A minibinder against a DUF3788 domain protein

The target is a DUF3788 domain-containing protein from Bacillota.

Target sequence: MTEHDKVRFETVKFMRGKYRLDEVAGMYYDIPCLKFRQGKKTIVSINLYDDHYDFQIVLGKAEREKFEAVKHEFPLEIQELYDRERTLHDGKWLLIRVADLKTLEAVKKLILIKKKPNRSLFQKKMPCIANADIAAIYVCITPALPKNSEKCQFRI

Starting binder: QDFLSSSGMTAREAMIRPFQILDHYEEEHEEIVSSSSSSSSSSSAEKLLKDLYDLFVEALKKKPSSSEAKELLKELNSLKSASDFYNWLKSRR

Backbone model:
Amino acid sequence: MTEHDKVRFETVKFMRGKYRLDEVAGMYYDIPCLKFRQGKKTIVSINLYDDHYDFQIVLGKAEREKFEAVKHEFPLEIQELYDRERTLHDGKWLLIRVADLKTLEAVKKLILIKKKPNRSLFQKKMPCIANADIAAIYVCITPALPKNSEKCQFRI
Amino acid sequence: QDFLSSSGMTAREAMIRPFQILDHYEEEHEEIVSSSSSSSSSSSAEKLLKDLYDLFVEALKKKPSSSEAKELLKELNSLKSASDFYNWLKSRR
Repeated sequence: MTEHDKVRFETVKFMRGKYRLDEVAGMYYDIPCLKFRQGKKTIVSINLYDDHYDFQIVLGKAEREKFEAVKHEFPLEIQELYDRERTLHDGKWLLIRVADLKTLEAVKKLILIKKKPNRSLFQKKMPCIANADIAAIYVCITPALPKNSEKCQFRI
Repeated sequence: QDFLSSSGMTAREAMIRPFQILDHYEEEHEEIVSSSSSSSSSSSAEKLLKDLYDLFVEALKKKPSSSEAKELLKELNSLKSASDFYNWLKSRR
């Protein structure tokens, strides 16, 4: 199993294990995108490239205050990214390229700052349709706009 | 490349980011230009659109050898307003 496969699998395992969120799939041109949402609020958005993932996490004012209190605990690359990204419409729009599990661990911490886990203490293990939903997301979804067809290859 | 930096983005990646930011904004708010509503948050939305335009142009200029980036810059330079940019983005979804 490649590092790329491990990052994808661990992301979904983390998100489903910590949160009860809607999983919304889409395309930006030929690039598949998976969003984890609560109602209208997107917690994290993930662009699915062949050899890496780009995670978009938006930190509002309250979330920036939380991050700044623990910023020194993050990898220096994340600290530098945070410092150089501009604030747009009262949100800091972090785009983090993830190609390994080490970077994913930092992203997991950011997601925890963005949203507290919401699975209950008495949550019974639901029958997880675990990898079937992931596979369906990675199956080629060709939007009407781009002319070029893309093959969505999903490997676990 | 750059695992954490937007400065290392390809022209394709730079092109995607404004769409994602706009989508995120509109998912949490009403669409900026809907057929039936006035923009009651118009100064915030207009500022976002101007900031996105600048961000997009900056990213594309960092890829001067990309023919895709050159074409996109020509299209962007022909736009006259934040509303033109918004409509341009929507037409390319």

All structures and outcomes here are model predictions, and experiments might show something different.

The first candidate puts lysine in place of Arg12, phenylalanine in place of Arg17 and glutamine in place of His24. The arginines form salt bridges with the target's Asp30 and Glu85, respectively, and the histidine rests on its Val58 and Trp93. The candidate underperforms badly in silico, with no reliable pose. Losing the charge and hydrogen bonding of Arg17 is a plausible cause, though the mutations cannot be separated.

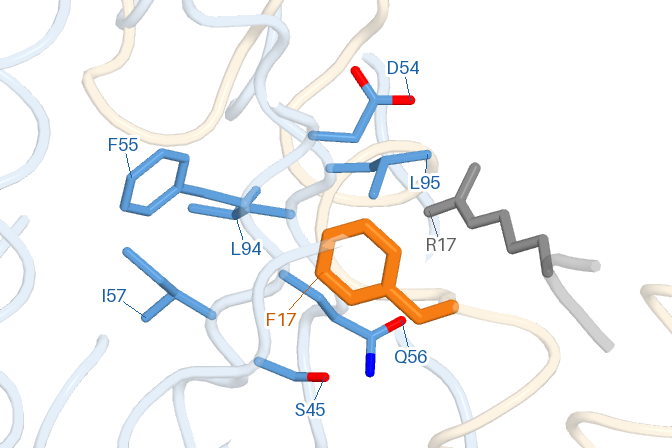
Phenylalanine in place of Arg17, overlaid on the earlier pose near target Asp54, Gln56 and Leu95, with the old side chain gray, the new one orange and target residues blue. Each close-up shows one of several predicted models, with close polar atoms joined by dashes; the text counts only contacts that most of the models share.

Next come histidine in place of Phe19, glutamate in place of Tyr25 and leucine in place of Glu28. The original residues lie against the target's Tyr28 and Tyr29, its His89 and its Lys41, respectively. The calculation strongly disfavors this set and yields no dependable pose. Making two aromatic positions more polar may weaken their packing on the target's rings.

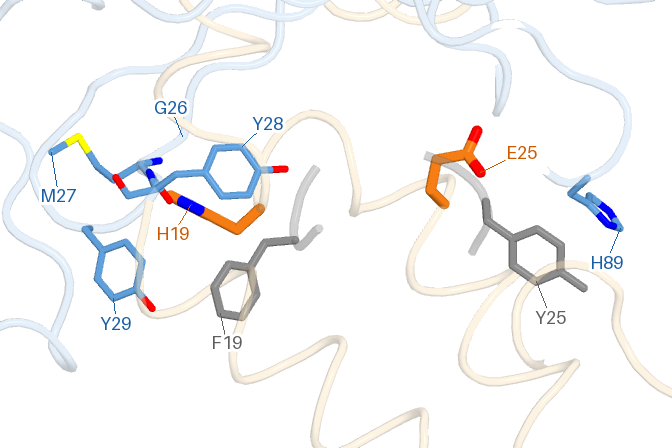
Histidine in place of Phe19 and glutamate in place of Tyr25, overlaid on the earlier pose by target Tyr28, Tyr29 and His89.

Another candidate has phenylalanine in place of Met15, glutamate in place of His24 and glutamate in place of Arg92. Met15 leans on target Tyr29, which Arg92 only grazes, while His24 covers target Val58 and Trp93. It falls far behind the starting design in silico. No trustworthy pose emerges, but a rigid ring at position 15 or a charge against that nonpolar patch could be responsible.

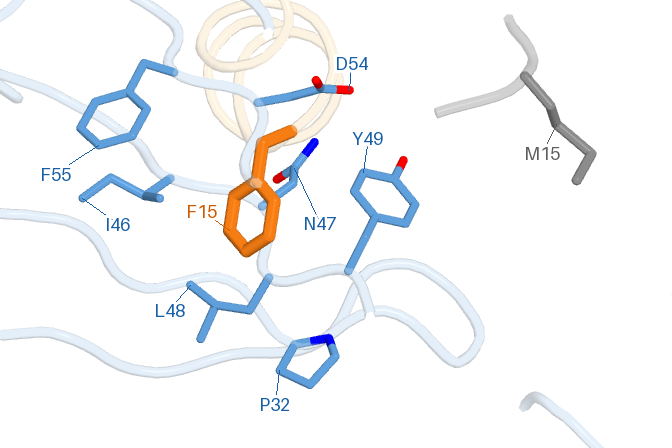
Phenylalanine in place of Met15, overlaid on the earlier pose near target Pro32, Asn47 and Tyr49.

The fourth candidate carries phenylalanine in place of Leu48, aspartate in place of Leu55 and glycine in place of Ser78. Leu48 brushes target His89, Leu55 brushes target Arg86 and Leu88, and Ser78 has no lasting contact. It outperforms the starting design in silico and becomes the incumbent. Phe48 now packs against target Leu88 and His89, and Asp55 pairs with target Arg86, taking over from the binder's Glu58. Gly78 makes no steady contact. The larger ring and the complementary charge probably both suit this target loop, although neither is tested alone.

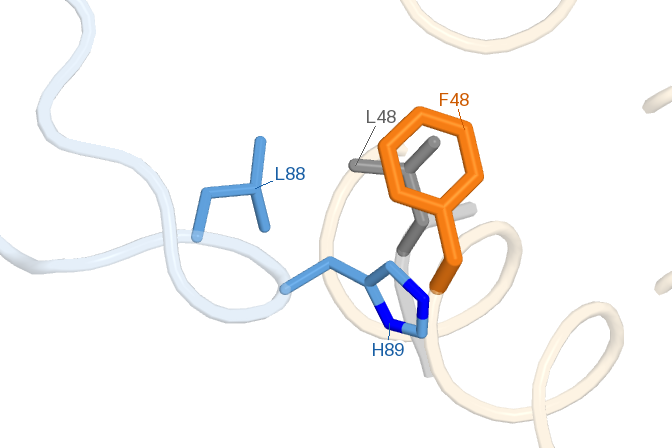
Phenylalanine in place of Leu48, with target Leu88 and His89.

The incumbent then receives serine in place of Asp2, glutamate in place of Ser5 and glutamate in place of Ser40. Of these loop residues, only Ser5 reaches the target, lightly, at Arg84 and Glu85. The calculation shows no real preference, so the incumbent stays. Ser2 makes a backbone hydrogen bond with target Arg97, Glu5 lies against target Arg84, and the binder's Phe3 gains packing. These additions do not explain the unchanged outcome.

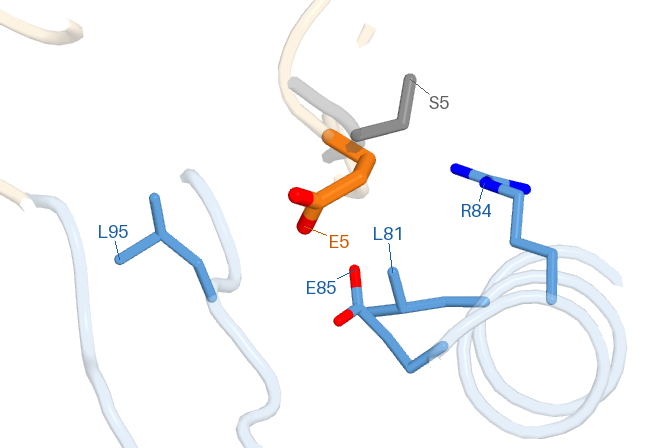
Glutamate in place of Ser5, with target Leu81, Arg84, Glu85 and Leu95.

The sixth candidate has leucine in place of Phe3, glutamine in place of His24 and lysine in place of Ser44. Phe3 skims target Leu95, His24 sits on target Val58 and Trp93, and Ser44 hydrogen-bonds to target His89. It runs about level with the incumbent in silico and is not kept. Leu3 settles against target Glu77, Ile78 and Leu81, and Lys44 against His89. Gln24 keeps the Trp93 contact and hydrogen-bonds to the backbone of target Thr42. Glutamine thus seems tolerable here and is unlikely to explain the first candidate's result alone.

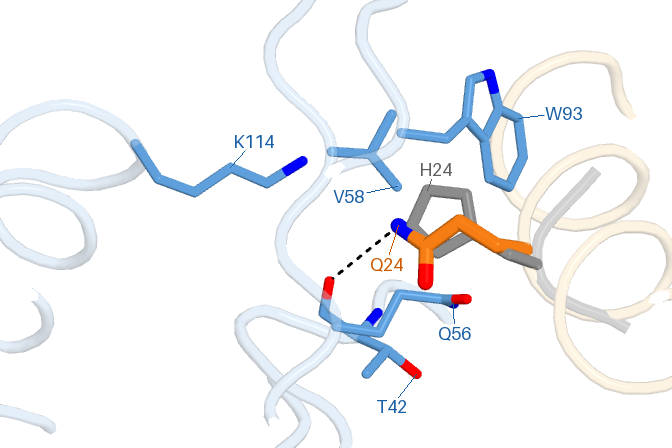
Glutamine in place of His24, with target Thr42, Val58 and Trp93.

Leucine in place of Phe3 returns, now with lysine in place of Arg12 and serine in place of Glu27. Arg12 pairs with target Asp30 and packs on its Tyr29 and Ile31, while Glu27 bonds to target Lys35 and Thr42. The calculation favors this candidate, and all three mutations pass into the new incumbent. Leu3 meets target Glu77 and Ile78, Lys12 preserves the Asp30 salt bridge, and Ser27 hydrogen-bonds to target Arg37 and the backbone of Lys40. Leucine may fit the target helix better than a ring does, but it brought no net gain in the previous candidate, so the credit belongs to the combination.

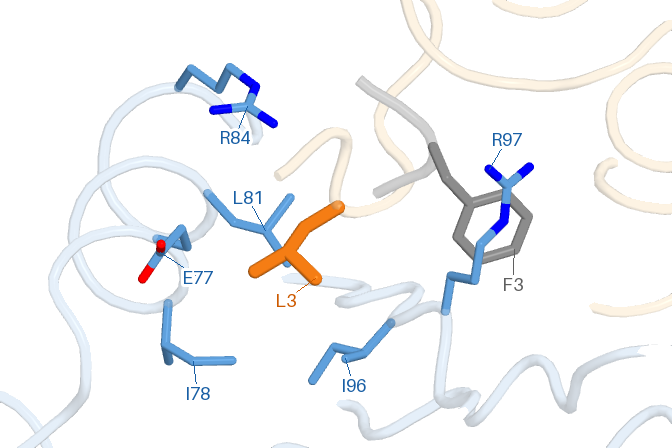
Leucine in place of Phe3, with the old binder overlaid on the new pose beside target Glu77, Ile78 and Leu81.

The eighth candidate introduces phenylalanine in place of Ser5, methionine in place of Phe48 and tyrosine in place of Asp51. Ser5 has only glancing contacts, Phe48 rests on target Leu88 and His89, and Asp51 touches Leu88 and hydrogen-bonds through its backbone to target Arg86. In silico it underperforms by a wide margin. Phe5 finds no steady partner, Met48 trades His89 for target Trp93, and Tyr51 packs on Arg86 and Leu88 without the hydrogen bond. The binder's Leu3 also leaves the target helix, so the cost may be spread over both regions.

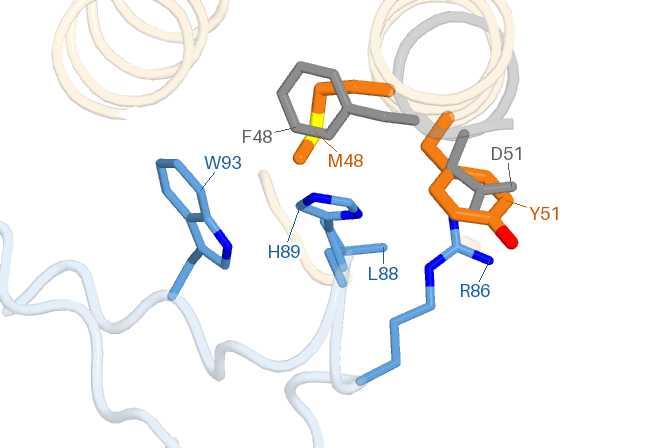
Methionine in place of Phe48 and tyrosine in place of Asp51, with target Arg86, Leu88, His89 and Trp93.

Methionine in place of Phe48 is next combined with phenylalanine in place of Leu4 and aspartate in place of Glu13. Leu4 lies on target Leu95 and Arg97, while Glu13 pairs with Arg97, hydrogen-bonds to target His52 and packs on Tyr49 and Asp54. The result is heavily disfavored by the calculation. Phe4 loses steady contact, and Met48 holds only His89. The shorter Asp13 keeps the salt bridge and bonds to Tyr49, but misses His52. In both its appearances methionine covers just part of the Leu88 and His89 surface, suggesting that a flat ring fits better.

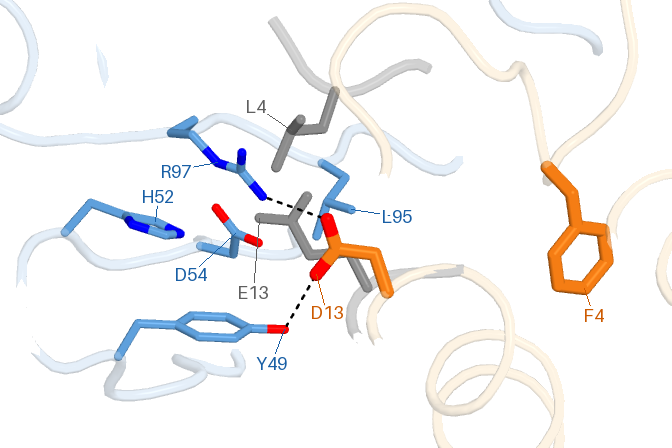
Aspartate in place of Glu13 and phenylalanine in place of Leu4, with target Tyr49, His52, Asp54, Leu95 and Arg97.

The tenth candidate uses leucine in place of Met15, lysine in place of Ser44 and serine in place of the binder's Asp54. Met15 packs on target Tyr29, Ser44 now just brushes target His89, and Asp54 has no steady partner. This version greatly underperforms in silico. Leu15 scarcely reaches Tyr29, Lys44 lies on His89, and the binder's Leu3 and Leu4 lose contacts. Lys44 appeared earlier without net harm, so suspicion falls on losing methionine's flexible reach, though an indirect effect of Ser54 remains possible.

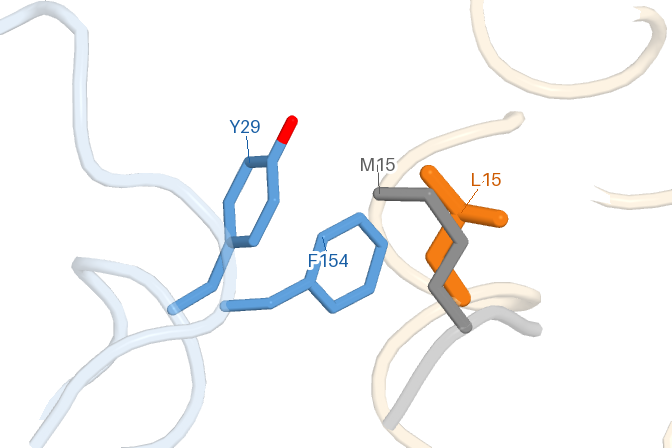
Leucine in place of Met15, with target Tyr29 and Phe154.

Methionine in place of Gln20, serine in place of Tyr25 and alanine in place of Glu28 follow. Gln20 hydrogen-bonds to target Asn47 and packs on Tyr28 and Gln56, while Tyr25 meets target His89 and Glu28 meets target Lys41. The calculation weighs strongly against the candidate. Met20 retains the packing but cannot replace the amide's hydrogen bond, and Ser25 and Ala28 lose their predecessors' partners. A new salt bridge from the binder's Glu26 to target Arg37 apparently cannot compensate.

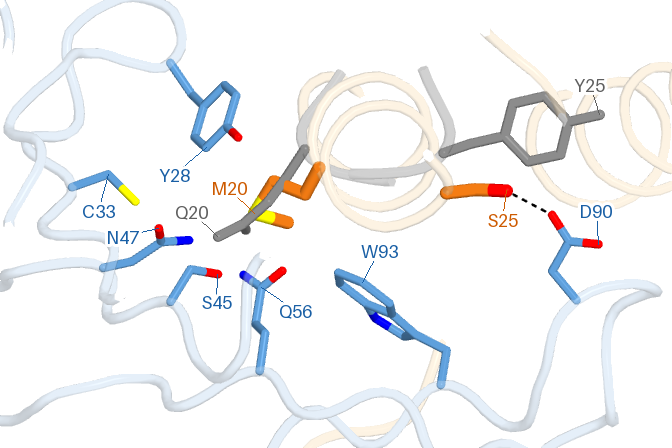
Methionine in place of Gln20 and serine in place of Tyr25, with target Tyr28, Asn47, Gln56 and Asp90.

The twelfth candidate has methionine in place of Gln1, phenylalanine in place of Leu4 and serine in place of Ile21. Gln1 grazes target Arg97, Leu4 lies on Leu95 and Arg97, and Ile21 spans target Leu88 and Trp93. It trails the incumbent by a long way in silico. Met1 reaches target Glu77, and this time Phe4 keeps the leucine's partners. Ser21 touches only Trp93, so a small polar group may leave this hydrophobic site underfilled.

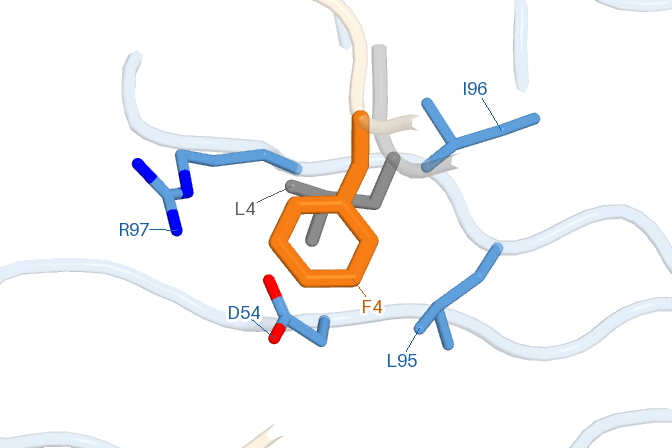
Phenylalanine in place of Leu4, with target Leu95, Ile96 and Arg97.

Another candidate takes serine in place of Leu4 and lysine in place of Ile21, giving up the same two hydrophobic residues, along with asparagine in place of the binder's noncontacting Asp54. It is disfavored by the calculation. Ser4 slips off target Leu95 and Arg97, and Lys21 retains Trp93 but not Leu88. The binder's Arg17 also loses its hydrogen bond to the Trp93 backbone. Reduced nonpolar packing is a likely contributor.

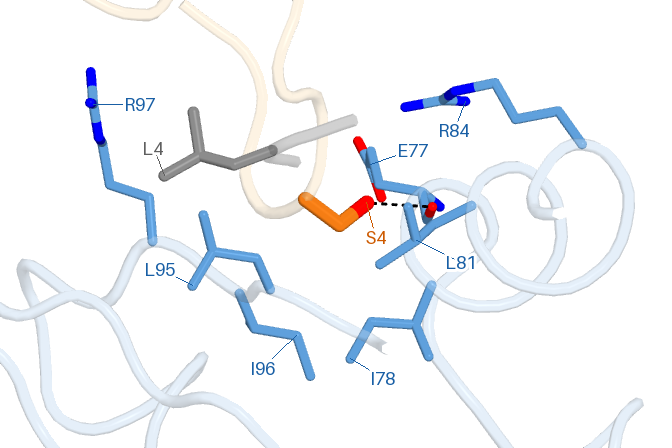
Serine in place of Leu4, with target Arg84, Leu95 and Arg97.

The fourteenth candidate puts isoleucine in place of Phe19, glycine in place of Ser27 and glutamate in place of Asp55. The outgoing residues respectively pack on target Tyr28, hydrogen-bond to its Arg37 and Lys40, and pair with its Arg86. The candidate underperforms in silico. Ile19 touches both Tyr28 and Tyr29 of the target, but Gly27 makes neither hydrogen bond. Glu55 ends up near the like charge of target Glu85, leaving Arg86 to the binder's Glu58. The lost bonds and the repulsion could each be costly.

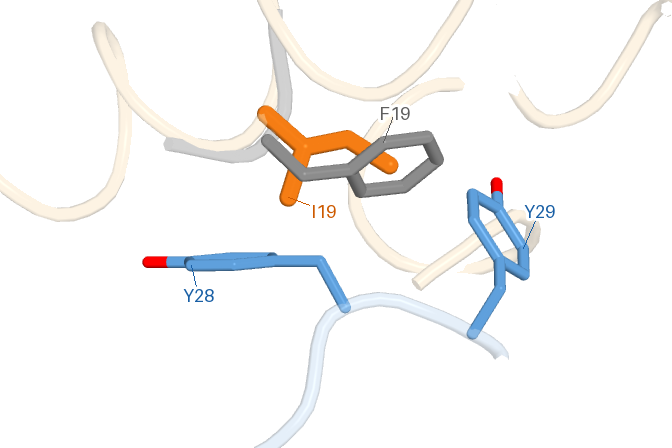
Isoleucine in place of Phe19, with target Tyr28 and Tyr29.

Methionine in place of Gln1, tyrosine in place of Arg17 and methionine in place of Phe19 form another set. Gln1 skims target Arg97 and Phe19 rests on target Tyr28, while Arg17 bonds to target Glu85 and the Trp93 backbone and lies along Leu95. The calculation prefers the incumbent. Met1 makes little contact, and Met19 reaches target Tyr28 and Tyr29. Tyr17 keeps Leu95 and hydrogen-bonds to target Asp54, but loses both of arginine's polar links, which probably matter more.

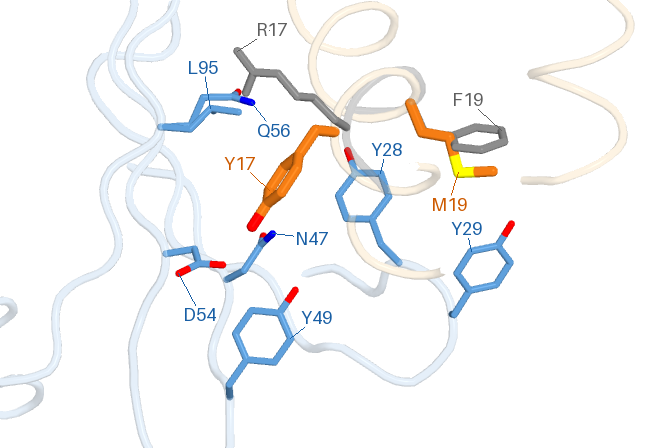
Tyrosine in place of Arg17 and methionine in place of Phe19, with target Tyr28, Tyr29, Asp54 and Leu95.

The best design overall is the seventh candidate, which far outperforms the start in silico and has a confidently predicted interface. It carries Leu3, Lys12, Ser27, Phe48, Asp55 and Gly78.

Final binder: QDLLSSSGMTAKEAMIRPFQILDHYESEHEEIVSSSSSSSSSSSAEKFLKDLYDDFVEALKKKPSSSEAKELLKELNGLKSASDFYNWLKSRR

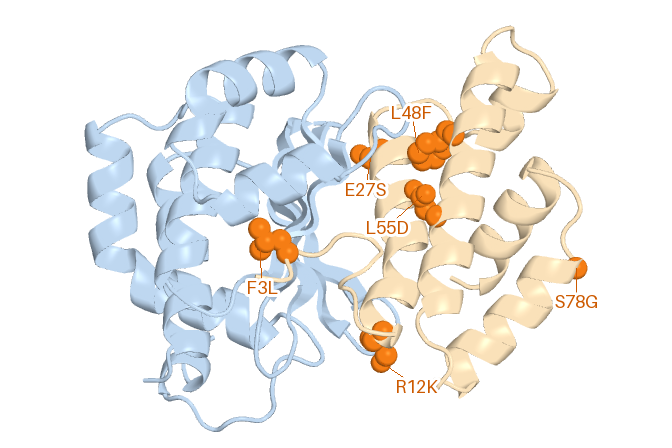
The final complex, with the target pale blue, the binder pale orange and the side chains that differ from the start as orange spheres.

The predictions favor a binder whose first helix carries most of the interface, although every mutation was judged in combination with others. Its nonpolar side chains, Met15, Ile16 and Phe19, cover the patch formed by target Tyr28, Tyr29 and Ile31, while Ile21 spans target Leu88 and Trp93 and Tyr25 meets His89. Charges are matched, with lysine at 12 for target Asp30, glutamate at 13 for Arg97 and arginine at 17 for Glu85. Hydrogen-bonding groups suit position 20, facing target Asn47, and position 27, facing Arg37 and Lys40, and position 24 accepts histidine or glutamine.

On either side, the predictions favor leucines at binder positions 3 and 4, a phenylalanine at 48 against target Leu88 and His89, and a short acid at 55 for target Arg86. They discourage aromatic replacements for Arg17, polar residues at 21 and 25, replacing Met15 or Phe48, and lengthening the acid at 55 toward target Glu85.